User: The target is a WXG100 family type VII secretion target from Verrucomicrobiota, possibly just one domain: MSLAGQRSRIVGLTRELASHWERTRESWRDAQAQEFERKYLEEIHSGVSAAIAAMDQIDKQISKLRNDCG

The starting binder is this nanobody: QVQLQESGGGLVQAGGSLRLSCAASEHTRRFYNMGWFRQAPGKEREFVAAIFWSSGRTYYADSVKGRFTISRDNAKRTQYLQMSSLKPEDTAVYYCAAVRTFGLLFAGEGYDYWGQGTQVTVSS

The predicted pose of the binder on its target:
């Protein structure tokens, strides 16, 4: 599977997690829910975002190498 | 139907400062995070800054770190971008963006709601 395919799978899983969390916080709104969001979900979100940015950078470098080697 | 409205853009001399504001029109749900992007003529739109609504945690593009500060006011559902030590290369249309669920912080595809943009022009 390509980096683009891996990227798309990761983005899709992240959106699924976001959907589950949105449903959960409709009924769970106390300080513990806010703490869970801050401690865990924001960390997951920032980590996924950093990983996707890194995959995009690698994909650019691979494309450059293939064009140069021709 | 969420609408974002930027304000505070304009013309400023290099080394100067501006504060951009972005207000949301609806009260029904809070956003998960908000951010700023910018686009100069002939260039791709690029990430500038983002903030998590709940924690206030912030992220910045390397080109603006130490010069720009993103913040939010929970009571007014407004975010701000304080820009200092402005350079001519900061000249661009600045866009406010937001999302209700999480996705990508550093890419536009991670945001569902966009303002119409405000022009910032930095003269040498």
């Amino acid at each position: 599977m390509s980096l683009a395919g891996q990227r798309s799978r990761i983005v899709g899983l992240t959106r699924e997690l976001a959907s589950h969390w949105e449903r959960t916080r409709e009924s769970w709104r106390d300080a513990q829910a806010q703490e869970f969001e801050r401690k865990y979900l924001e960390e997951i979100h920032s980590g996924v975002s950093a990983a996707i940015a890194a995959m995009d950078q690698i994909d650019k470098q691979i494309s450059k190498l293939r064009n140069d080697c021709g | 139907q969420v609408q974002l409205q930027e304000s505070g853009g304009g013309l400023v001399q290099a080394g100067g400062s501006l504060r951009l504001s972005c207000a949301a029109s609806e009260h029904t749900r809070r956003f998960y995070n908000m951010g700023w992007f910018r686009q100069a003529p002939g260039k791709e739109r690029e990430f500038v800054a983002a903030i998590f609504w709940s924690s206030g945690r912030t992220y910045y593009a390397d080109s603006v770190k130490g010069r720009f500060t993103i913040s939010r006011d929970n009571a007014k559902r407004t975010q701000y971008l304080q820009m200092s030590s402005l350079k001519p290369e900061d000249t661009a249309v600045y866009y406010c963006a937001a999302v209700r669920t999480f996705g990508l912080l550093f890419a536009g595809e991670g945001y569902d709601y966009w303002g119409q943009g405000t022009q910032v022009t930095v003269s040498s």

How does it sit?

Advisor: All the structures and outcomes here are computed predictions, not laboratory measurements. Numbering runs sequentially along each chain, without an antibody scheme.

The nanobody lies against the target's helices. CDR1 forms salt bridges with target E22, E26 and E37, and CDR2 covers the stretch from R38 to S46. CDR3 lays greasy side chains against target L41, H45 and I52, while its E109 pairs with target R7.

User: Give me a call on Y32→D/N33→D in CDR1: keep, cut, or indifferent? Y32 rests against target E37, E42 and H45, and N33 grazes H45.

Advisor: Cut; predicted binding worsens sharply. No reliable complex emerges, so there are no new contacts to read. Two added negative charges near the target's glutamates probably bring repulsion.

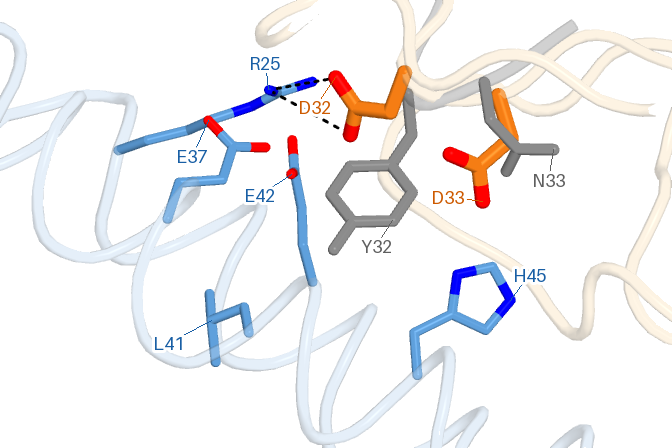
Y32→D/N33→D near target E37, E42 and H45, with old side chains gray, new ones orange and target residues blue. Throughout, dashed lines are the polar contacts of just the one model drawn; only those that persist from model to model count as bonds in the text.

User: Does Y32→R/F52→Y weaken or strengthen binding? Y32 also hydrogen bonds to the target backbone at L41 and E42, and F52 in CDR2 lies against target E42 and H45.

Advisor: It strengthens predicted binding, and this becomes the parent sequence, the design that new replacements build on. R32 forms salt bridges with target E22 and E37, despite the like charge of R25 nearby. Y52 hydrogen bonds to the target backbone at E42 and S46. Both plausibly suit this acidic, polar surface, so neither gets sole credit.

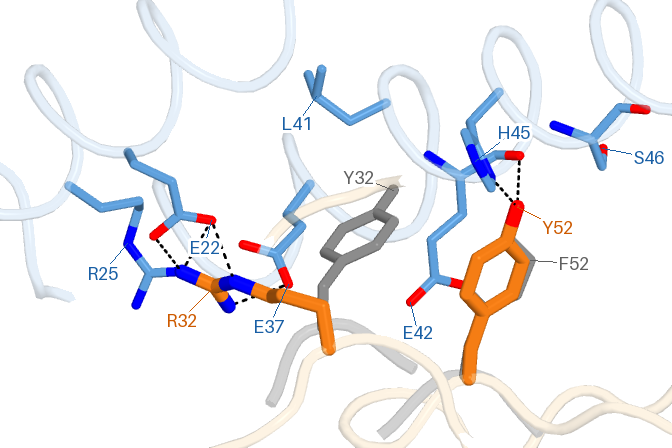
Y32→R/F52→Y with target E22, R25, E37, E42 and S46.

User: Explain whether N33→Y/W53→T gains or loses affinity against the parent sequence. Neither old residue holds a lasting contact.

Advisor: It loses a lot of predicted affinity. Y33 reaches target H45, while T53 stays uninvolved. Binder F102 loses target W21 and E37, so the ring at 33 may be crowding CDR3, though this pair cannot establish that.

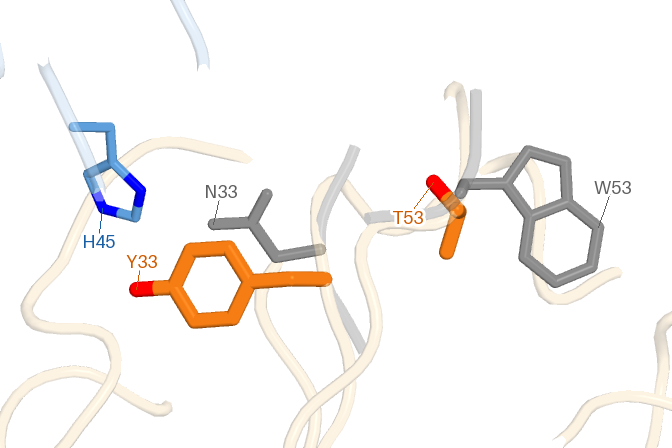
N33→Y/W53→T with target H45.

User: What's the call on N33→Y/F102→Y? N33 has no regular partner, while F102 in CDR3 nestles among target W21, E37, L41, E42 and H45.

Advisor: Cut; modelled binding is much worse. Y33 again meets target H45. Y102 hydrogen bonds to E37 but lacks the contacts with W21, L41 and E42. Two large losses now share Y33, which makes bulk there the suspect.

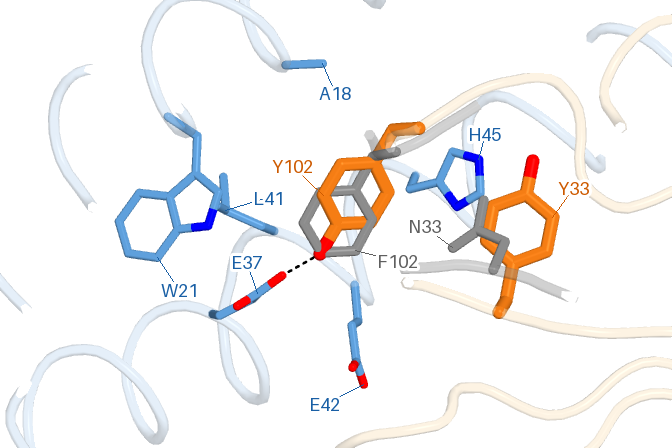
F102→Y/N33→Y with target W21, E37, L41, E42 and H45.

User: Does S54→Y/R57→H in CDR2 weaken or strengthen binding? S54 brushes target E37 and E42, and R57 forms salt bridges with E42 and E43, close to R38.

Advisor: It weakens predicted binding. Y54 finds no partner, and H57 makes only a hydrogen bond to target E42. Histidine is shorter and mostly uncharged, so the lost salt bridges are a likely cost.

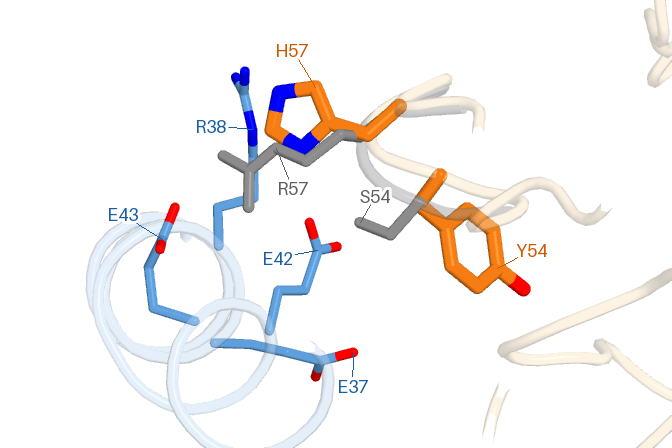
R57→H/S54→Y with target E37, R38, E42 and E43.

User: Does A107→L gain or lose affinity? This CDR3 alanine makes no consistent contact.

Advisor: It loses predicted affinity. L107 reaches target I52, but binder L104 shifts from I52 toward V11, T14 and V48, and L105 loses its packing with target S46 and S49. The added leucine seems to displace its neighbours.

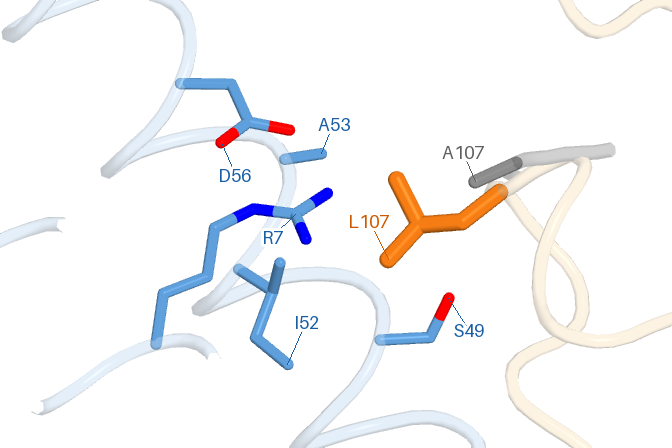
A107→L with target S49, I52 and A53.

User: Keep, cut, or indifferent on S54→G? The serine only skims target E37 and E42.

Advisor: Indifferent; predicted binding is about flat, and the parent sequence keeps serine. G54 has no lasting contact, which suggests the serine side chain contributes little here.

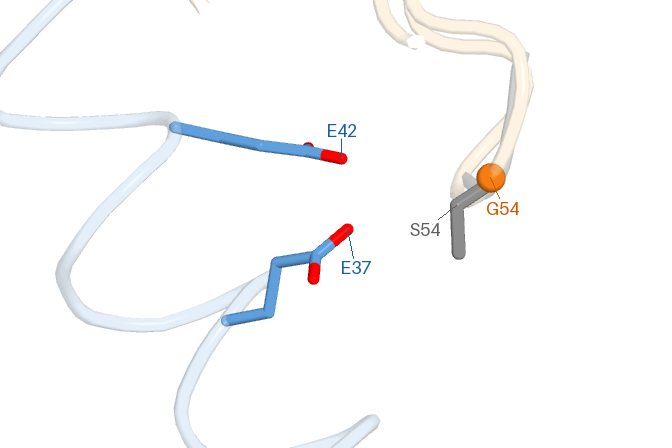
S54→G with target E37 and E42.

User: Does Y52→R/L104→F weaken or strengthen binding? Y52 lies along target E42 and S46, hydrogen bonding to their backbone, and L104 leans on target I52.

Advisor: It greatly weakens predicted binding, and the nanobody has no convincing placement. Losing the flat ring at 52 or adding bulk at 104 could each be responsible.

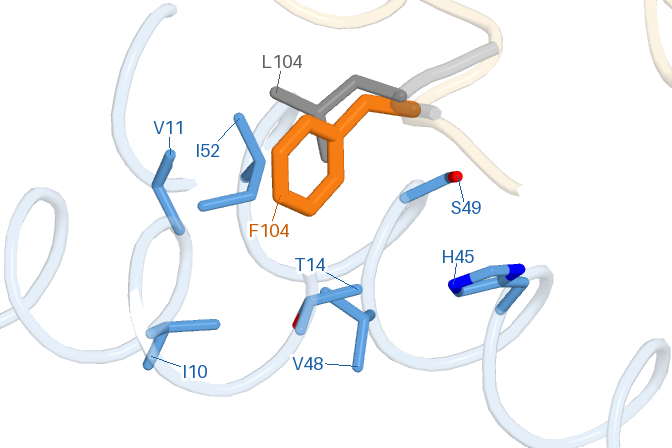
L104→F with target V11, T14, V48 and I52.

User: Explain whether S54→A/R57→P gains or loses affinity. S54 is marginal beside target E37 and E42, while R57 pairs with E42 and E43.

Advisor: Predicted affinity falls steeply. Neither new residue engages the target. Since glycine is tolerated at 54, proline is the likelier cause: it removes the positive charge and may distort CDR2.

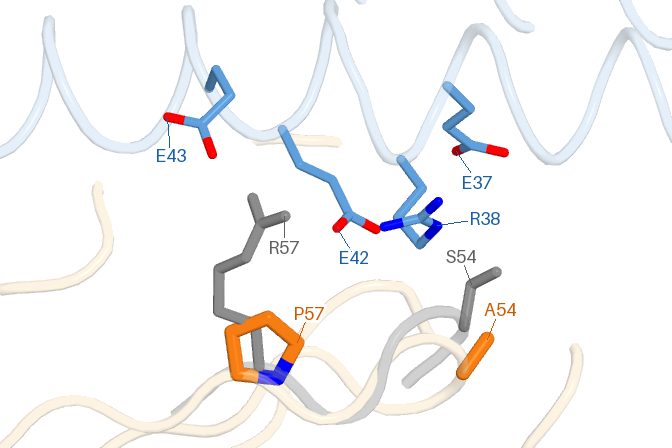
R57→P/S54→A with target E37, R38, E42 and E43.

User: Give me a call on T101→Y/F106→Y in CDR3. T101 touches target E22, and F106 covers S49, A50 and A53.

Advisor: Cut; computed binding worsens. Y101 still touches target E22, and Y106 keeps S49 and A50 but loses A53. An alanine patch offers a hydroxyl little, which may matter, though either replacement could carry the cost.

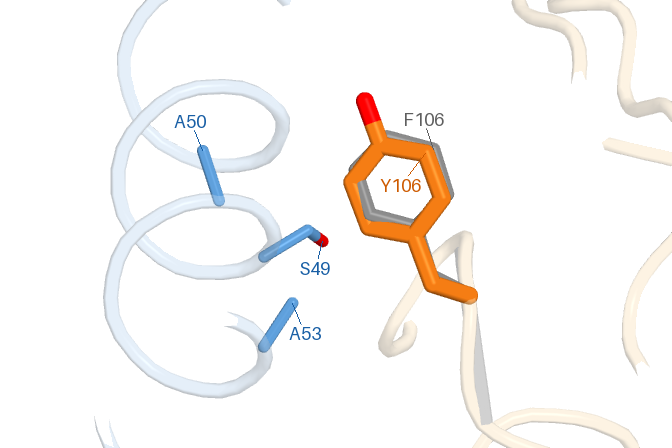
F106→Y with target S49, A50 and A53.

User: Does N33→A weaken or strengthen binding? The asparagine has no stable contact.

Advisor: It strengthens predicted binding, so A33 joins the parent sequence. The contacts don't explain why: alanine gains none, and binder Y52 loses its hydrogen bonds to the target backbone. A small side chain may let the loops settle better, which would also fit the results with tyrosine.

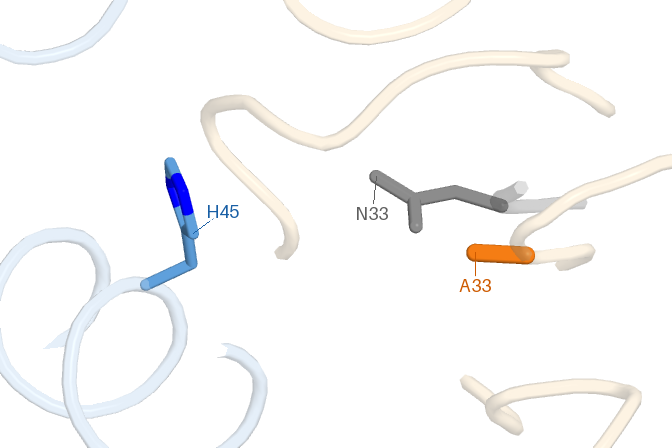
N33→A with target H45.

User: Does S54→T/L104→V gain or lose affinity? S54 now grazes target R38, and L104 rests on I52.

Advisor: It loses modelled affinity. T54 has no partner, and V104 only brushes target V11, T14 and S49. Valine may be too short to preserve the hydrophobic contact with I52, although threonine's share is unknown.

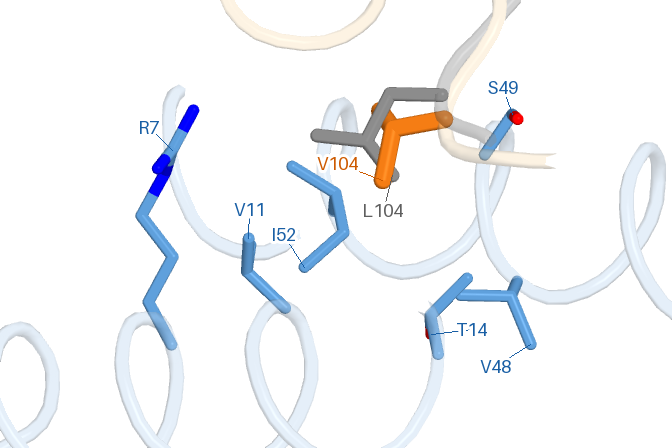
L104→V with target V11, T14, S49 and I52.

User: What's your call on R32→I/E109→A? R32 pairs with target E22 and E37, and E109 with target R7.

Advisor: Cut; predicted binding is far worse, with no dependable binding arrangement. Both replacements remove a charge, so the binder probably loses anchors at two separate parts of the site.

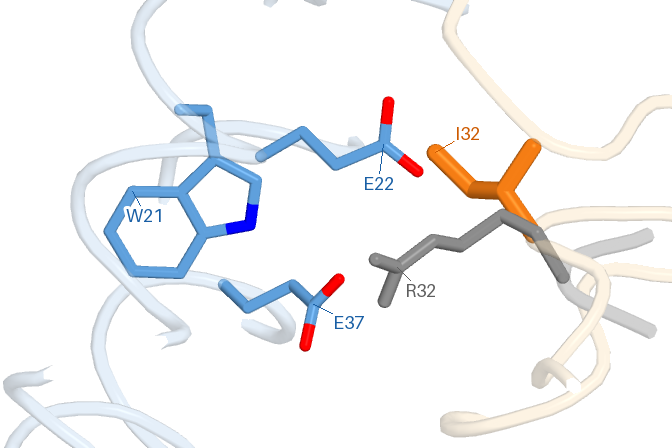
R32→I with target W21, E22 and E37.

User: Does L104→F/L105→S weaken or strengthen binding? L104 contacts target I52, and the backbone of L105 hydrogen bonds to target S49.

Advisor: It weakens predicted binding severely. F104 moves to target H45, leaving little S105 against I52, and binder R57 loses its salt bridge with target E42. The loop appears to slip out of register. Both variants with F104 fare badly, but neither isolates it.

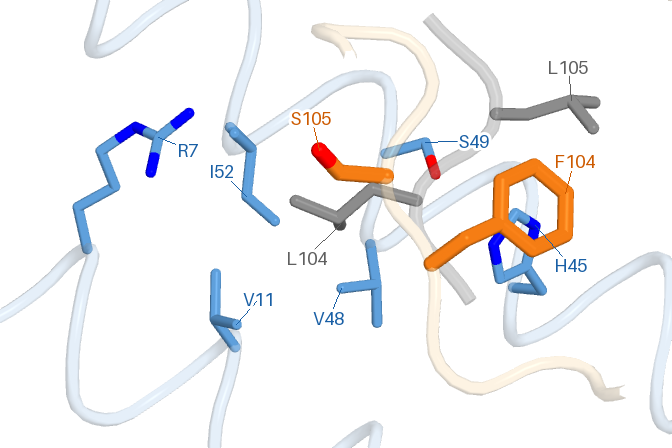
L104→F/L105→S with target H45, S49 and I52.

User: Explain whether G103→W/F106→L gains or loses affinity. G103 lightly touches target T14, H45 and S49, while F106 spans S49, A50 and A53.

Advisor: It loses heavily in predicted affinity. W103 reaches target V11, T14 and R15, but L106 retains only S49, and binder R57 loses its pairing with target E42. Tryptophan may wedge the loop out of place, while leucine covers less helix than phenylalanine.

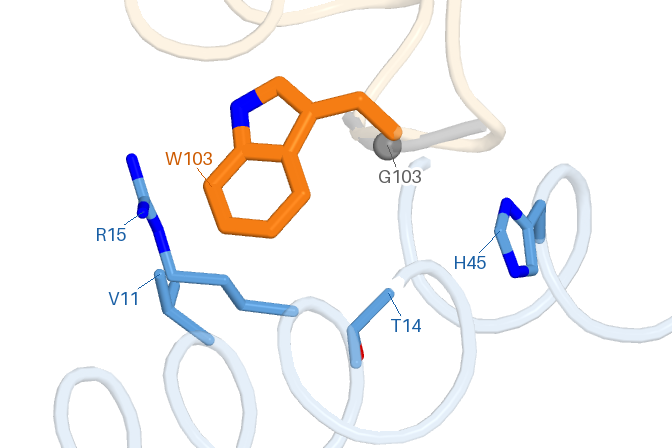
G103→W with target V11, T14, R15 and H45.

User: Keep, cut, or indifferent on W53→T/F102→Y? W53 has no persistent contact, and F102 sits among target W21, E37, L41, E42 and H45.

Advisor: Keep; predicted binding improves, and both enter the parent sequence. Y102 holds those neighbours except L41 and adds a hydrogen bond to target E37. T53 stays out of contact, while binder Y52 regains its hydrogen bond to the backbone of target S46. The new hydroxyl at 102 may help, but the credit cannot be divided. Each replacement also appears in a poor variant with Y33, which points further to that ring as the problem.

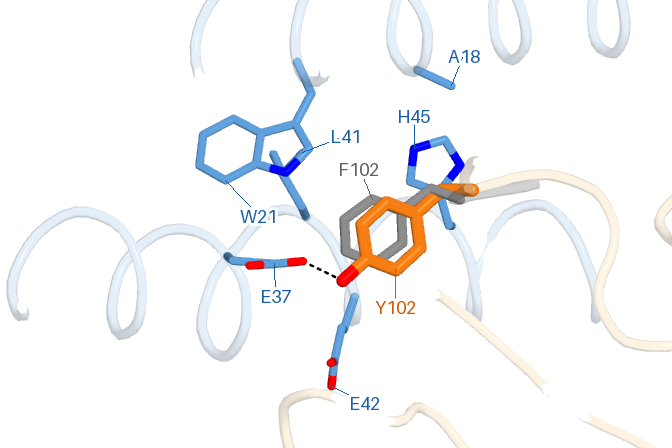
F102→Y with target W21, E37, L41, E42 and H45.

User: Does S54→D weaken or strengthen binding? The serine now rests against target E37.

Advisor: It weakens predicted binding a great deal. D54 forms a salt bridge with target R38 but sits close to E37, and binder S55 loses its backbone hydrogen bond to target E42. Repulsion from the acidic patch probably outweighs the new pairing.

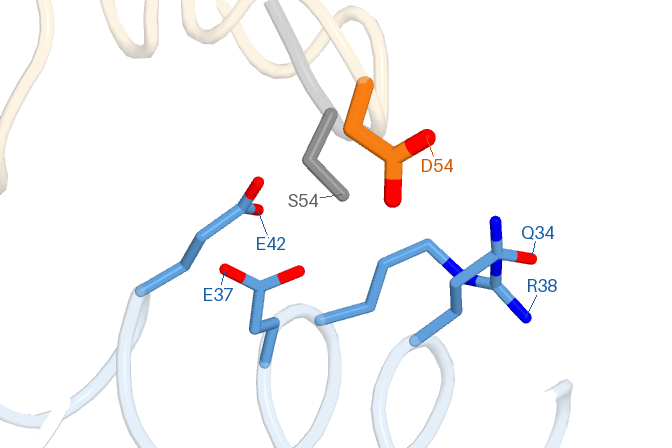
S54→D with target E37, R38 and E42.

User: Does Y102→L gain or lose affinity? Y102 contacts target W21, E37, E42 and H45, with a hydrogen bond to E37.

Advisor: It loses predicted affinity, so tyrosine stays. L102 touches target W21, E37, L41 and H45, but the hydrogen bond and the E42 contact disappear, and binder Y52 lets go of target S46. This partly polar pocket seems to suit an aromatic ring with a hydroxyl better than a purely greasy chain.

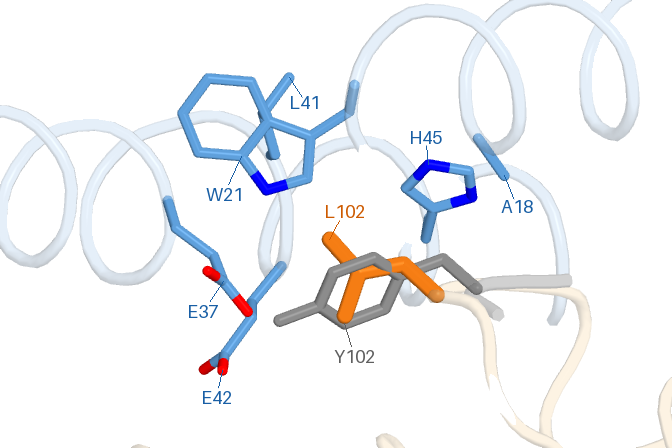
Y102→L with target W21, E37, L41, E42 and H45.

User: Which design comes out best, and what does this target want?

Advisor: The best carries Y32→R/N33→A/F52→Y/W53→T/F102→Y. It is predicted to bind far better than the start, with a confidently modelled interface.

Its sequence is: QVQLQESGGGLVQAGGSLRLSCAASEHTRRFRAMGWFRQAPGKEREFVAAIYTSSGRTYYADSVKGRFTISRDNAKRTQYLQMSSLKPEDTAVYYCAAVRTYGLLFAGEGYDYWGQGTQVTVSS

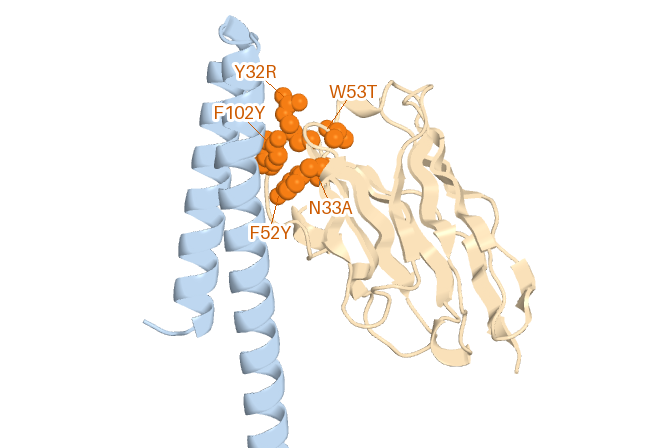
The final complex, with the target pale blue, the binder pale orange and side chains that differ from the start as orange spheres.

The predictions favor complementary charges at three places: binder R32 against target E22 and E37, R57 against E43, and E109 against R7. Between them they favor tyrosines, with binder Y52 along target E42 and S46, and Y102 among target W21, E37, E42 and H45.

Further along CDR3, they favor keeping the original fit: glycine at 103 and leucine at 105 with their backbones bonded to target S49, leucine at 104 against I52, and phenylalanine at 106 over S49 and A50. Many of these preferences come from paired replacements, so the individual contributions are uncertain.

Binder positions 33, 54 and 107 do best with small, uncharged side chains. The predictions argue against acids near the target's glutamates, proline at 57, and extra bulk that gains a contact by pushing established ones aside.